# Nanobody design review: the HPt domain-containing protein of Puccinia graminis f. sp. tritici

Target sequence: MSSGIINSLIIAEIAQHGYDHLESVIRSYLSRSIPTIRELERLVETSEYERLAEEANFLKRIAASMGVTRVHVLSTSIAIQSKSNPLRHEHLQLVQQIRLLQRQNSRAEEELLHILSSRRRR

Starting nanobody, numbered sequentially along the chain: DVQLVESGGGLVHPGGSLRLSCAASGRTRYVRVMGWFRQAPGKDREFVAAINLNSGSTYYADSVQGRFTISRDNDKNSVYLQMNSLKPEDTAVYYCAAALRPTGVRDEVRYLYWGRGTQVTVSS

Co-folded model of the target and the binder:
Amino acid sequence: MSSGIINSLIIAEIAQHGYDHLESVIRSYLSRSIPTIRELERLVETSEYERLAEEANFLKRIAASMGVTRVHVLSTSIAIQSKSNPLRHEHLQLVQQIRLLQRQNSRAEEELLHILSSRRRR
Amino acid sequence: DVQLVESGGGLVHPGGSLRLSCAASGRTRYVRVMGWFRQAPGKDREFVAAINLNSGSTYYADSVQGRFTISRDNDKNSVYLQMNSLKPEDTAVYYCAAALRPTGVRDEVRYLYWGRGTQVTVSS
Repeated sequence: MSSGIINSLIIAEIAQHGYDHLESVIRSYLSRSIPTIRELERLVETSEYERLAEEANFLKRIAASMGVTRVHVLSTSIAIQSKSNPLRHEHLQLVQQIRLLQRQNSRAEEELLHILSSRRRR
Repeated sequence: DVQLVESGGGLVHPGGSLRLSCAASGRTRYVRVMGWFRQAPGKDREFVAAINLNSGSTYYADSVQGRFTISRDNDKNSVYLQMNSLKPEDTAVYYCAAALRPTGVRDEVRYLYWGRGTQVTVSS
């Protein structure tokens, strides 16, 4: 069972369509989520909150569809806070949340890559 | 997203040389590592070489160490594989690949983007 990082029921549903499909979905998630988080890190440093909310909402959607639970929760919170016209204290909280988000997505990456390795046909 | 296009494959006699090229386009600013893998008929795809695009550090499979050289041209978003002293065992489809993380460069699963491959045939 996952440690709450990946929703195993969602992974199982995706896997019902075959390993090639599961691999494609996992690779699509990683290829989109990693650059998006790098962009969130940049946008918070430049206080571009409208764009920050847009990128966080994108990450929210793809994390939900992949069952990456902690990334989904954090990206939702970041999107909401970015729209609230953050004050200085709220800005610092956003920076901290994005750093935590990066760590949680890195943990998800390792778990997803492990799934691919353990399910490889060859 | 990132697209990779290989070129330079072909037929060569044992002891000969080839230079493979891989051009990257799209969202390349997030790419940290580019590398080469190869797959011979009936075998698993295997690591050949990689280069960290920021540090310039290079990595090679033991079977090609000393014979192959990976290099980069950041202005052209390209990497090259100079293959010298080619052997029949080097016959394979060679794939260019790209990763967004600088760790685990020998591990195929870390590479999220792949080219279509180019055939290298070393005929004795």

Every structure and every effect on binding described here comes from computation, not from experiment.

## CDR3 against the target's helices

Design 1 changes the binder from R to K at position 32, R to W at 101 and L to I at 112. Binder R32, in CDR1, sits near the target's like-charged R38. In CDR3, R101 lies against target I34 and forms a salt bridge with E109, while L112 rests on target L30 and S31. This variant is predicted to bind far less tightly than the starting design and is dropped. It has no reliable pose, so contacts cannot show which substitution is responsible.

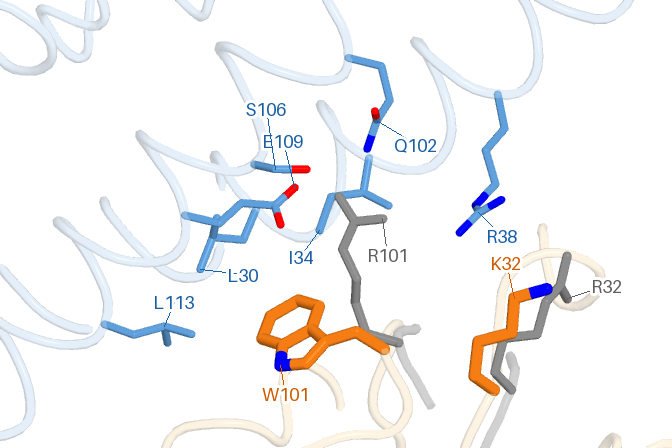
R to W at 101 and R to K at 32, with old side chains gray, new ones orange and target residues, including I34, R38 and E109, blue. Each close-up shows one of several predicted models, with close polar atoms joined by dashes; the text counts only contacts that most of the models share.

Design 2 again takes R to W at position 101, giving up the salt bridge to target E109, now with P to G at 102, which has no steady target contact. The modeled complex suggests that the pair tightens binding, and this becomes the working design. W101 spreads over target L30, I34, E109 and L113 and hydrogen-bonds to E109, while G102 stays out of contact. The indole may suit this largely nonpolar patch, and glycine may help the loop accommodate it, but their effects are not separated.

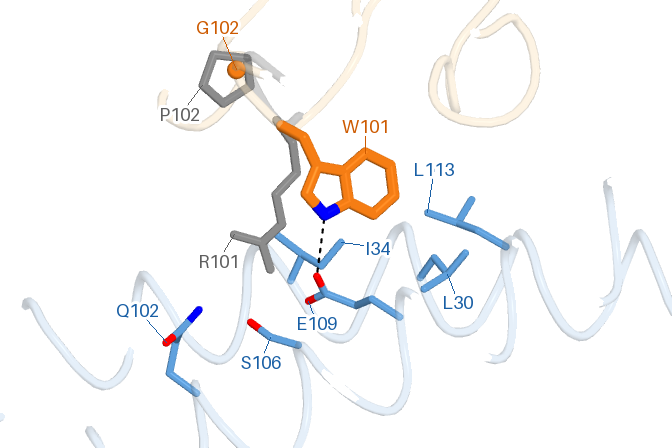
R to W at 101 and P to G at 102, with target L30, I34, E109 and L113.

Design 3 returns W to R at position 101 and adds E to D at 108 and V to L at 109. Binder W101 covers the patch just described, E108 pairs with target R120, and V109 touches target L113. Against the working design, this variant wins on predicted affinity, and all three substitutions carry forward. R101 regains its salt bridge, D108 keeps the one to R120, and L109 reaches target L116, S117 and R120. Leucine's longer reach is a plausible contributor.

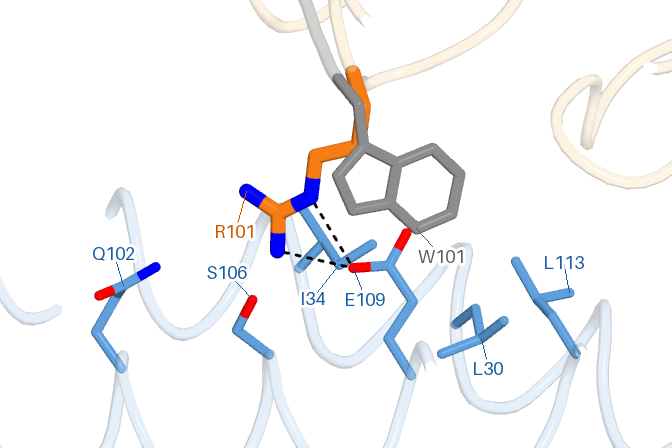
W to R at 101, with target L30, I34, E109 and L113.

Design 4 substitutes L to I at position 100, L to R at 109 and R to K at 110. Binder L100 sits on target I34 and P35, L109 lies along L116, S117 and R120, and R110 pairs with target E110 while leaning on L113. Predicted binding worsens sharply, and the working design stays. No dependable pose emerges. An arginine at 109 could be repelled by target R120, though the other substitutions may matter too.

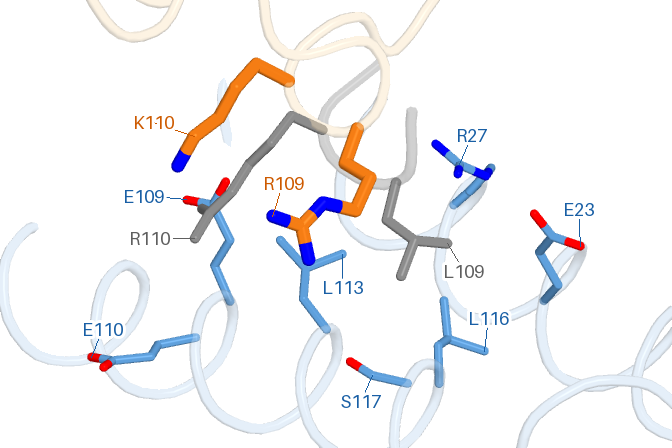
L to R at 109 and R to K at 110, with target E110, L113, L116 and S117.

Design 5 makes R to K at position 29, D to R at 108 and L to E at 112. Binder R29 lies near target R42, D108 pairs with target R120, and L112 contacts target R27, L30 and S31. With these in place, the target is predicted to be engaged far worse than by the working design, which is kept. The model settles on no clear pose. Reversing the charge opposite R120 and placing a carboxylate against L30 are both plausible costs.

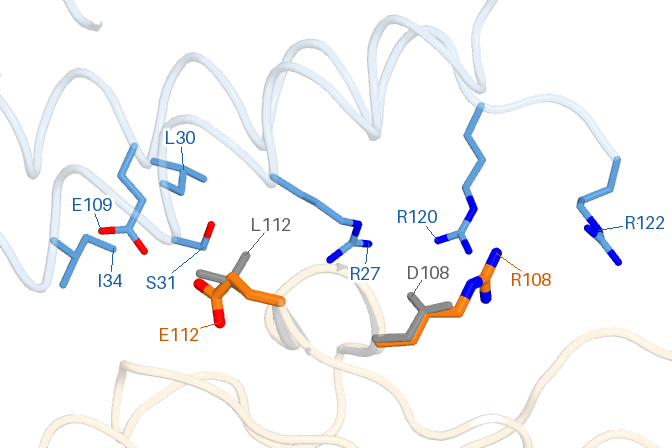
L to E at 112 and D to R at 108, laid onto the earlier design's pose, with target R27, L30, S31 and R120.

Design 6 tries R to F at position 27, R to Y at 101 and R to A at 110. Binder R27 only grazes target P35, whereas R101 and R110 form salt bridges with target E109 and E110. Once these substitutions are in the sequence, affinity is expected to be much lower, so none is retained. The pose is uncertain. Design 2 does well without the bridge from 101, so losing that bridge is an incomplete explanation; removing both may be harder to tolerate.

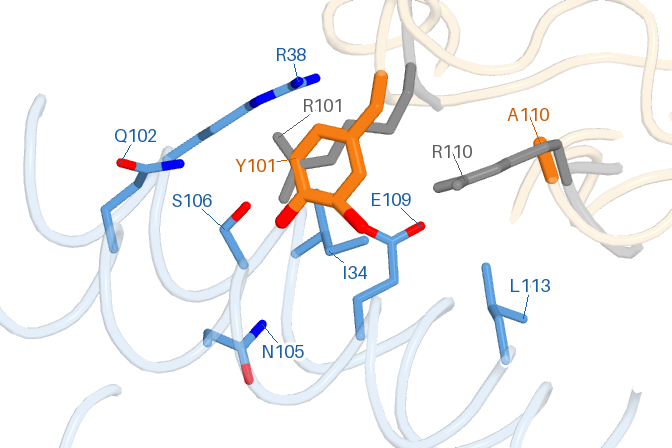
R to Y at 101 and R to A at 110, with target I34, E109 and L113.

## CDR1 and the surface around target P35

Design 7 changes Y to H at position 30 and L to Y at 100. Binder Y30 lies on target P35 and R38 and hydrogen-bonds to E39, and L100 covers target I34 and P35. The variant is predicted to bind less tightly than the working design and is set aside. H30 stays on P35 and R38 but loses the bond to E39. Y100 adds contact with target S31, and both new residues make backbone hydrogen bonds with R38. Binder Y113 loses its hydrogen bond to the S31 backbone, which hints that the larger ring at 100 disturbs its neighbors.

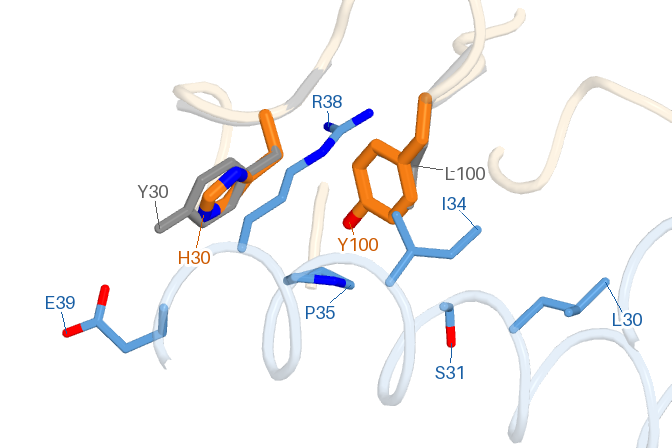
L to Y at 100 and Y to H at 30, with target S31, I34, P35, R38 and E39.

Design 8 introduces Y to E at position 30, G to P at 102 and Y to M at 113. Binder Y30 touches target P35, R38 and E39, G102 has no steady partner, and Y113 sits on target S31 and bonds to its backbone. The modeled complex suggests tighter binding, and this is the new working design. E30 keeps contact with P35, makes a backbone hydrogen bond with R38 and forms salt bridges with target R38 and R42. P102 stays clear of the target, M113 merely brushes S31, and binder R101 gains a hydrogen bond to target S106. Matching an acid to the arginines is the likeliest benefit, although it is not tested alone.

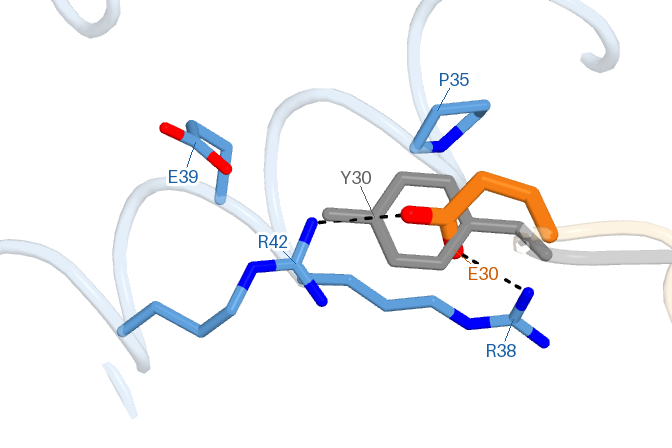
Y to E at 30, with target P35, R38, E39 and R42.

Design 9 carries R to Y at position 29, E to W at 30 and M to H at 113. Binder R29 now pairs with target E39, E30 bridges R38 and R42, and M113 skims S31. Against the working design, this variant loses on predicted affinity and is not adopted. Y29 finds no steady contact, W30 lies on P35 and R38 without the salt bridges, and H113 remains marginal. Binder R27 also loses its contact with P35. Aromatic bulk appears to be a poor replacement for charge pairing here.

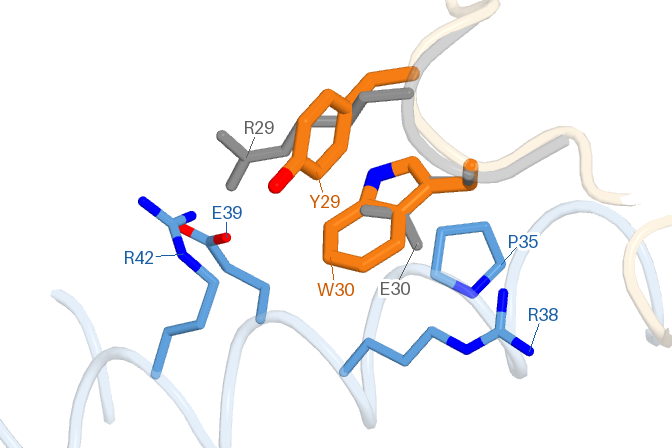
E to W at 30 and R to Y at 29, with target P35, R38, E39 and R42.

Design 10 combines R to A at position 29, L to G at 100 and L to W at 112. Binder R29 pairs with target E39, L100 contacts target S31, I34, P35 and R38, and L112 rests on target R27, L30 and S31. Computed binding worsens greatly, leaving the working design unchanged. No trustworthy pose is available, but glycine may leave a gap at 100 and tryptophan may crowd 112.

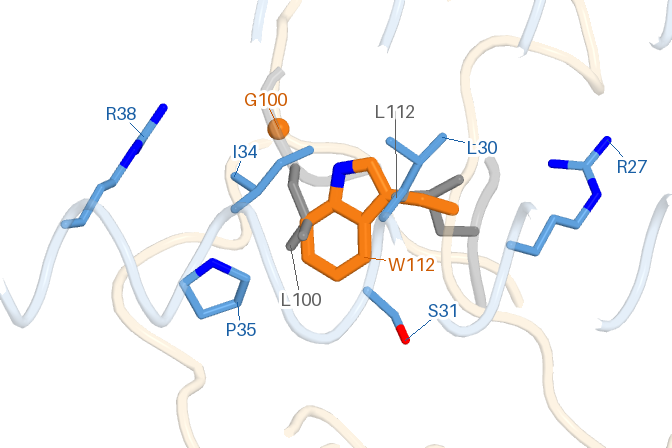
L to W at 112 and L to G at 100, with target R27, L30, S31, I34 and P35.

## Charge pairs across the interface

Design 11 substitutes R to Y at position 29 and D to A at 108, where the old residues pair with target E39 and R120 respectively. With these in place, the model has the target engaged far worse than by the working design, and both are discarded. Y29 again has no steady contact, A108 only grazes target R27, and binder R27 leaves P35. Design 9 shares Y29 and suffers less, which suggests that the acid at 108 matters, though the designs also differ elsewhere.

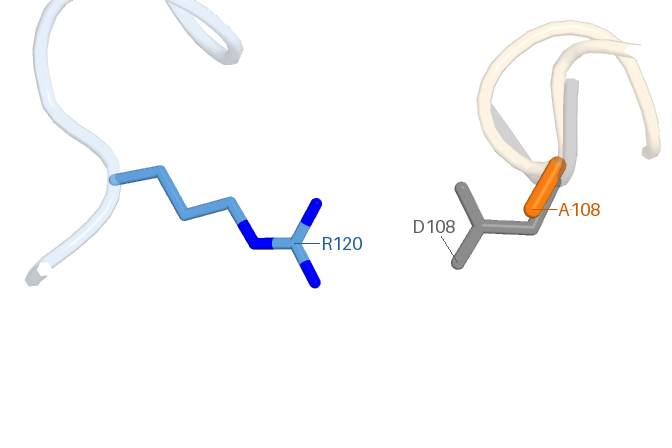
D to A at 108, with target R120.

Design 12 makes R to Q at position 27, E to D at 30 and L to I at 112. Binder R27 rests on target P35, E30 bridges target R38 and R42, and L112 contacts target R27, L30 and S31. Once these substitutions are made, predicted affinity is lower, and the working design stands. Q27 has no steady contact, D30 pairs with R38 but not R42, and I112 keeps only S31. Binder L109 gains a backbone hydrogen bond with target R27. The shorter acid and the differently branched isoleucine both seem to lack the reach of the residues they replace.

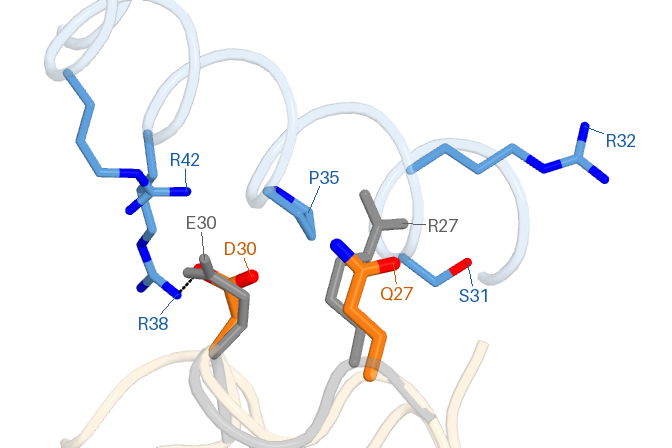
E to D at 30 and R to Q at 27, with target P35, R38 and R42.

Design 13 changes E to Y at position 30, R to E at 32 and D to E at 108. Binder E30 pairs with target R38 and R42, binder R32 faces the like charge of R38, and D108 pairs with R120. The variant is predicted to bind less tightly than the working design and is not carried forward. Y30 recovers its hydrogen bond to target E39, E32 forms a salt bridge with R38, and E108 holds R120 while adding a backbone hydrogen bond with target R27. These contacts look reasonable and do not clearly explain the loss, though no acid now pairs with R42.

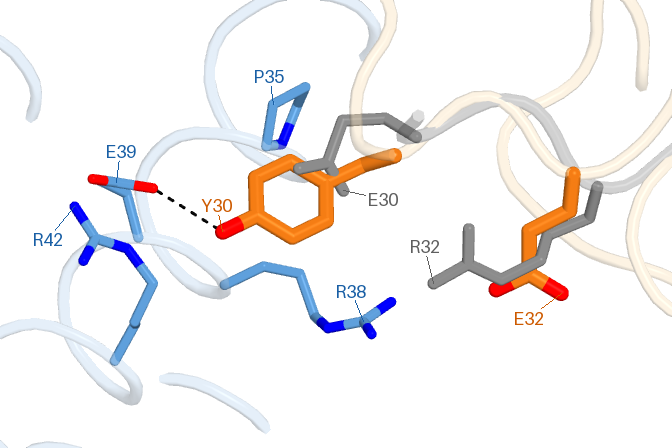
E to Y at 30 and R to E at 32, with target P35, R38, E39 and R42.

## CDR3 near target E109 and L116

Design 14 takes E to Y at position 30, R to T at 101 and L to I at 109. Binder E30 bridges target R38 and R42, R101 contacts target I34, S106 and E109, and L109 lies along target L116, S117 and R120. The modeled complex suggests that this combination loosens binding, so the working design remains. Y30 bonds to E39 but cannot form salt bridges, and T101 retains only a hydrogen bond to E109. I109 keeps L116 and makes a backbone hydrogen bond with target R27. Binder R110 gains a bridge to target E109, apparently too little to offset the lost charge pairs and packing.

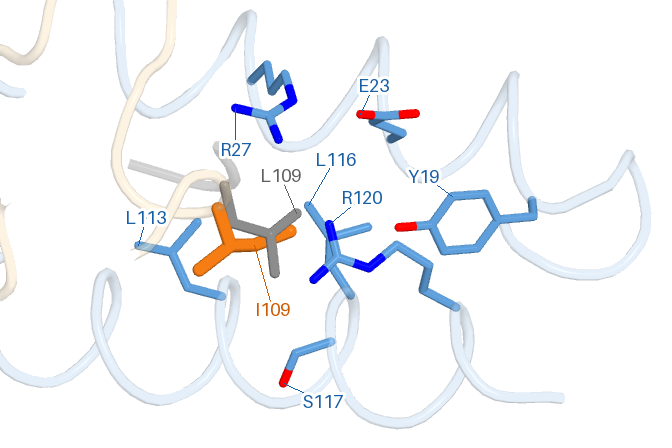
L to I at 109, with target R27, L116, S117 and R120.

Design 15 tries R to K at position 29, L to I at 100 and L to F at 109. Binder R29 pairs with target E39, L100 sits around target I34 and P35, and L109 lies against L116, S117 and R120. Against the working design, this variant loses heavily on predicted affinity and is dropped. Its pose is unresolved. The substitutions preserve charge or hydrophobicity, so side-chain shape may matter at one or more of these sites.

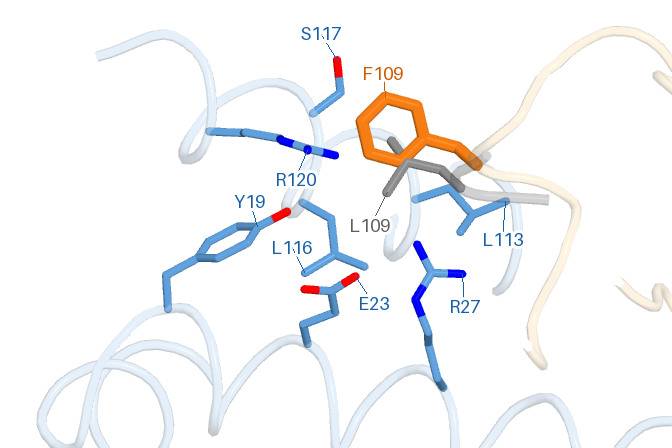
L to F at 109, with target L116, S117 and R120.

Design 16 pairs R to T at position 101 with L to D at 112. Binder R101 contacts target I34, S106 and E109, and L112 covers target R27, L30 and S31. Predicted binding worsens severely, and the working design is retained. The model cannot place this variant with confidence. T101 still allows a pose in design 14, so suspicion falls on the acid at 112, echoing design 5.

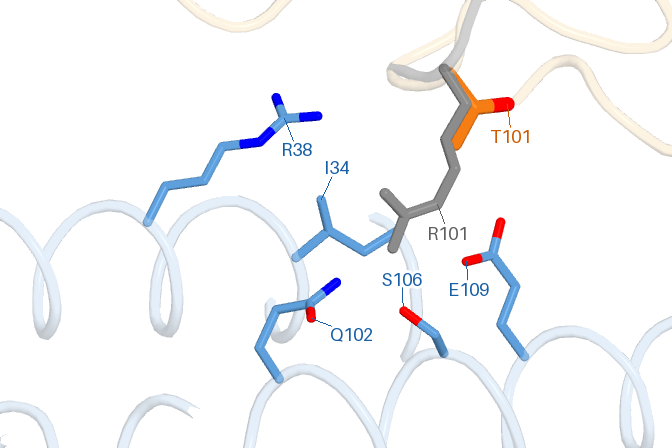
R to T at 101, laid onto the earlier design's pose, with target I34, R38, S106 and E109.

## What this target wants

Design 8 is the best overall, with a confidently modeled interface and far better predicted binding than the start. Its net substitutions are Y to E at position 30, E to D at 108, V to L at 109 and Y to M at 113.

Its sequence is: DVQLVESGGGLVHPGGSLRLSCAASGRTREVRVMGWFRQAPGKDREFVAAINLNSGSTYYADSVQGRFTISRDNDKNSVYLQMNSLKPEDTAVYYCAAALRPTGVRDDLRYLMWGRGTQVTVSS

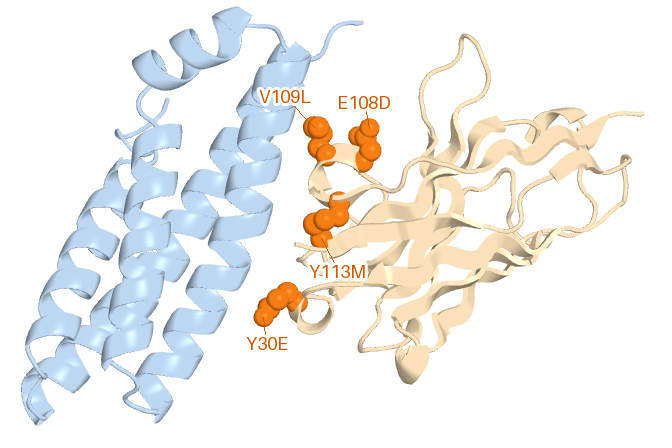
The whole final complex, with the target pale blue, the binder pale orange and side chains that differ from the start as orange spheres.

The predictions favor a binder with leucines on the target's nonpolar patches and complementary charges around them. Binder L100 covers target I34 and P35, L112 covers L30 and S31, and L109 reaches L116 and S117. The favored charges are glutamate at binder position 30 for target R38 and R42, an acid at 108 for R120, and arginines at 29, 101 and 110 for target E39, E109 and E110. Tryptophan is also workable at 101 alongside G102, and position 113 does not appear to need its original hydrogen bond.

The predictions argue against an acid at 112, losing the acid at 108, shortening or neutralizing E30, and replacing R29 or R110, even with lysine. They also disfavor exchanging the three leucines for isoleucine or aromatic residues. Because every design changes several positions, these preferences are inferences from combinations, and single substitutions would be needed to separate them.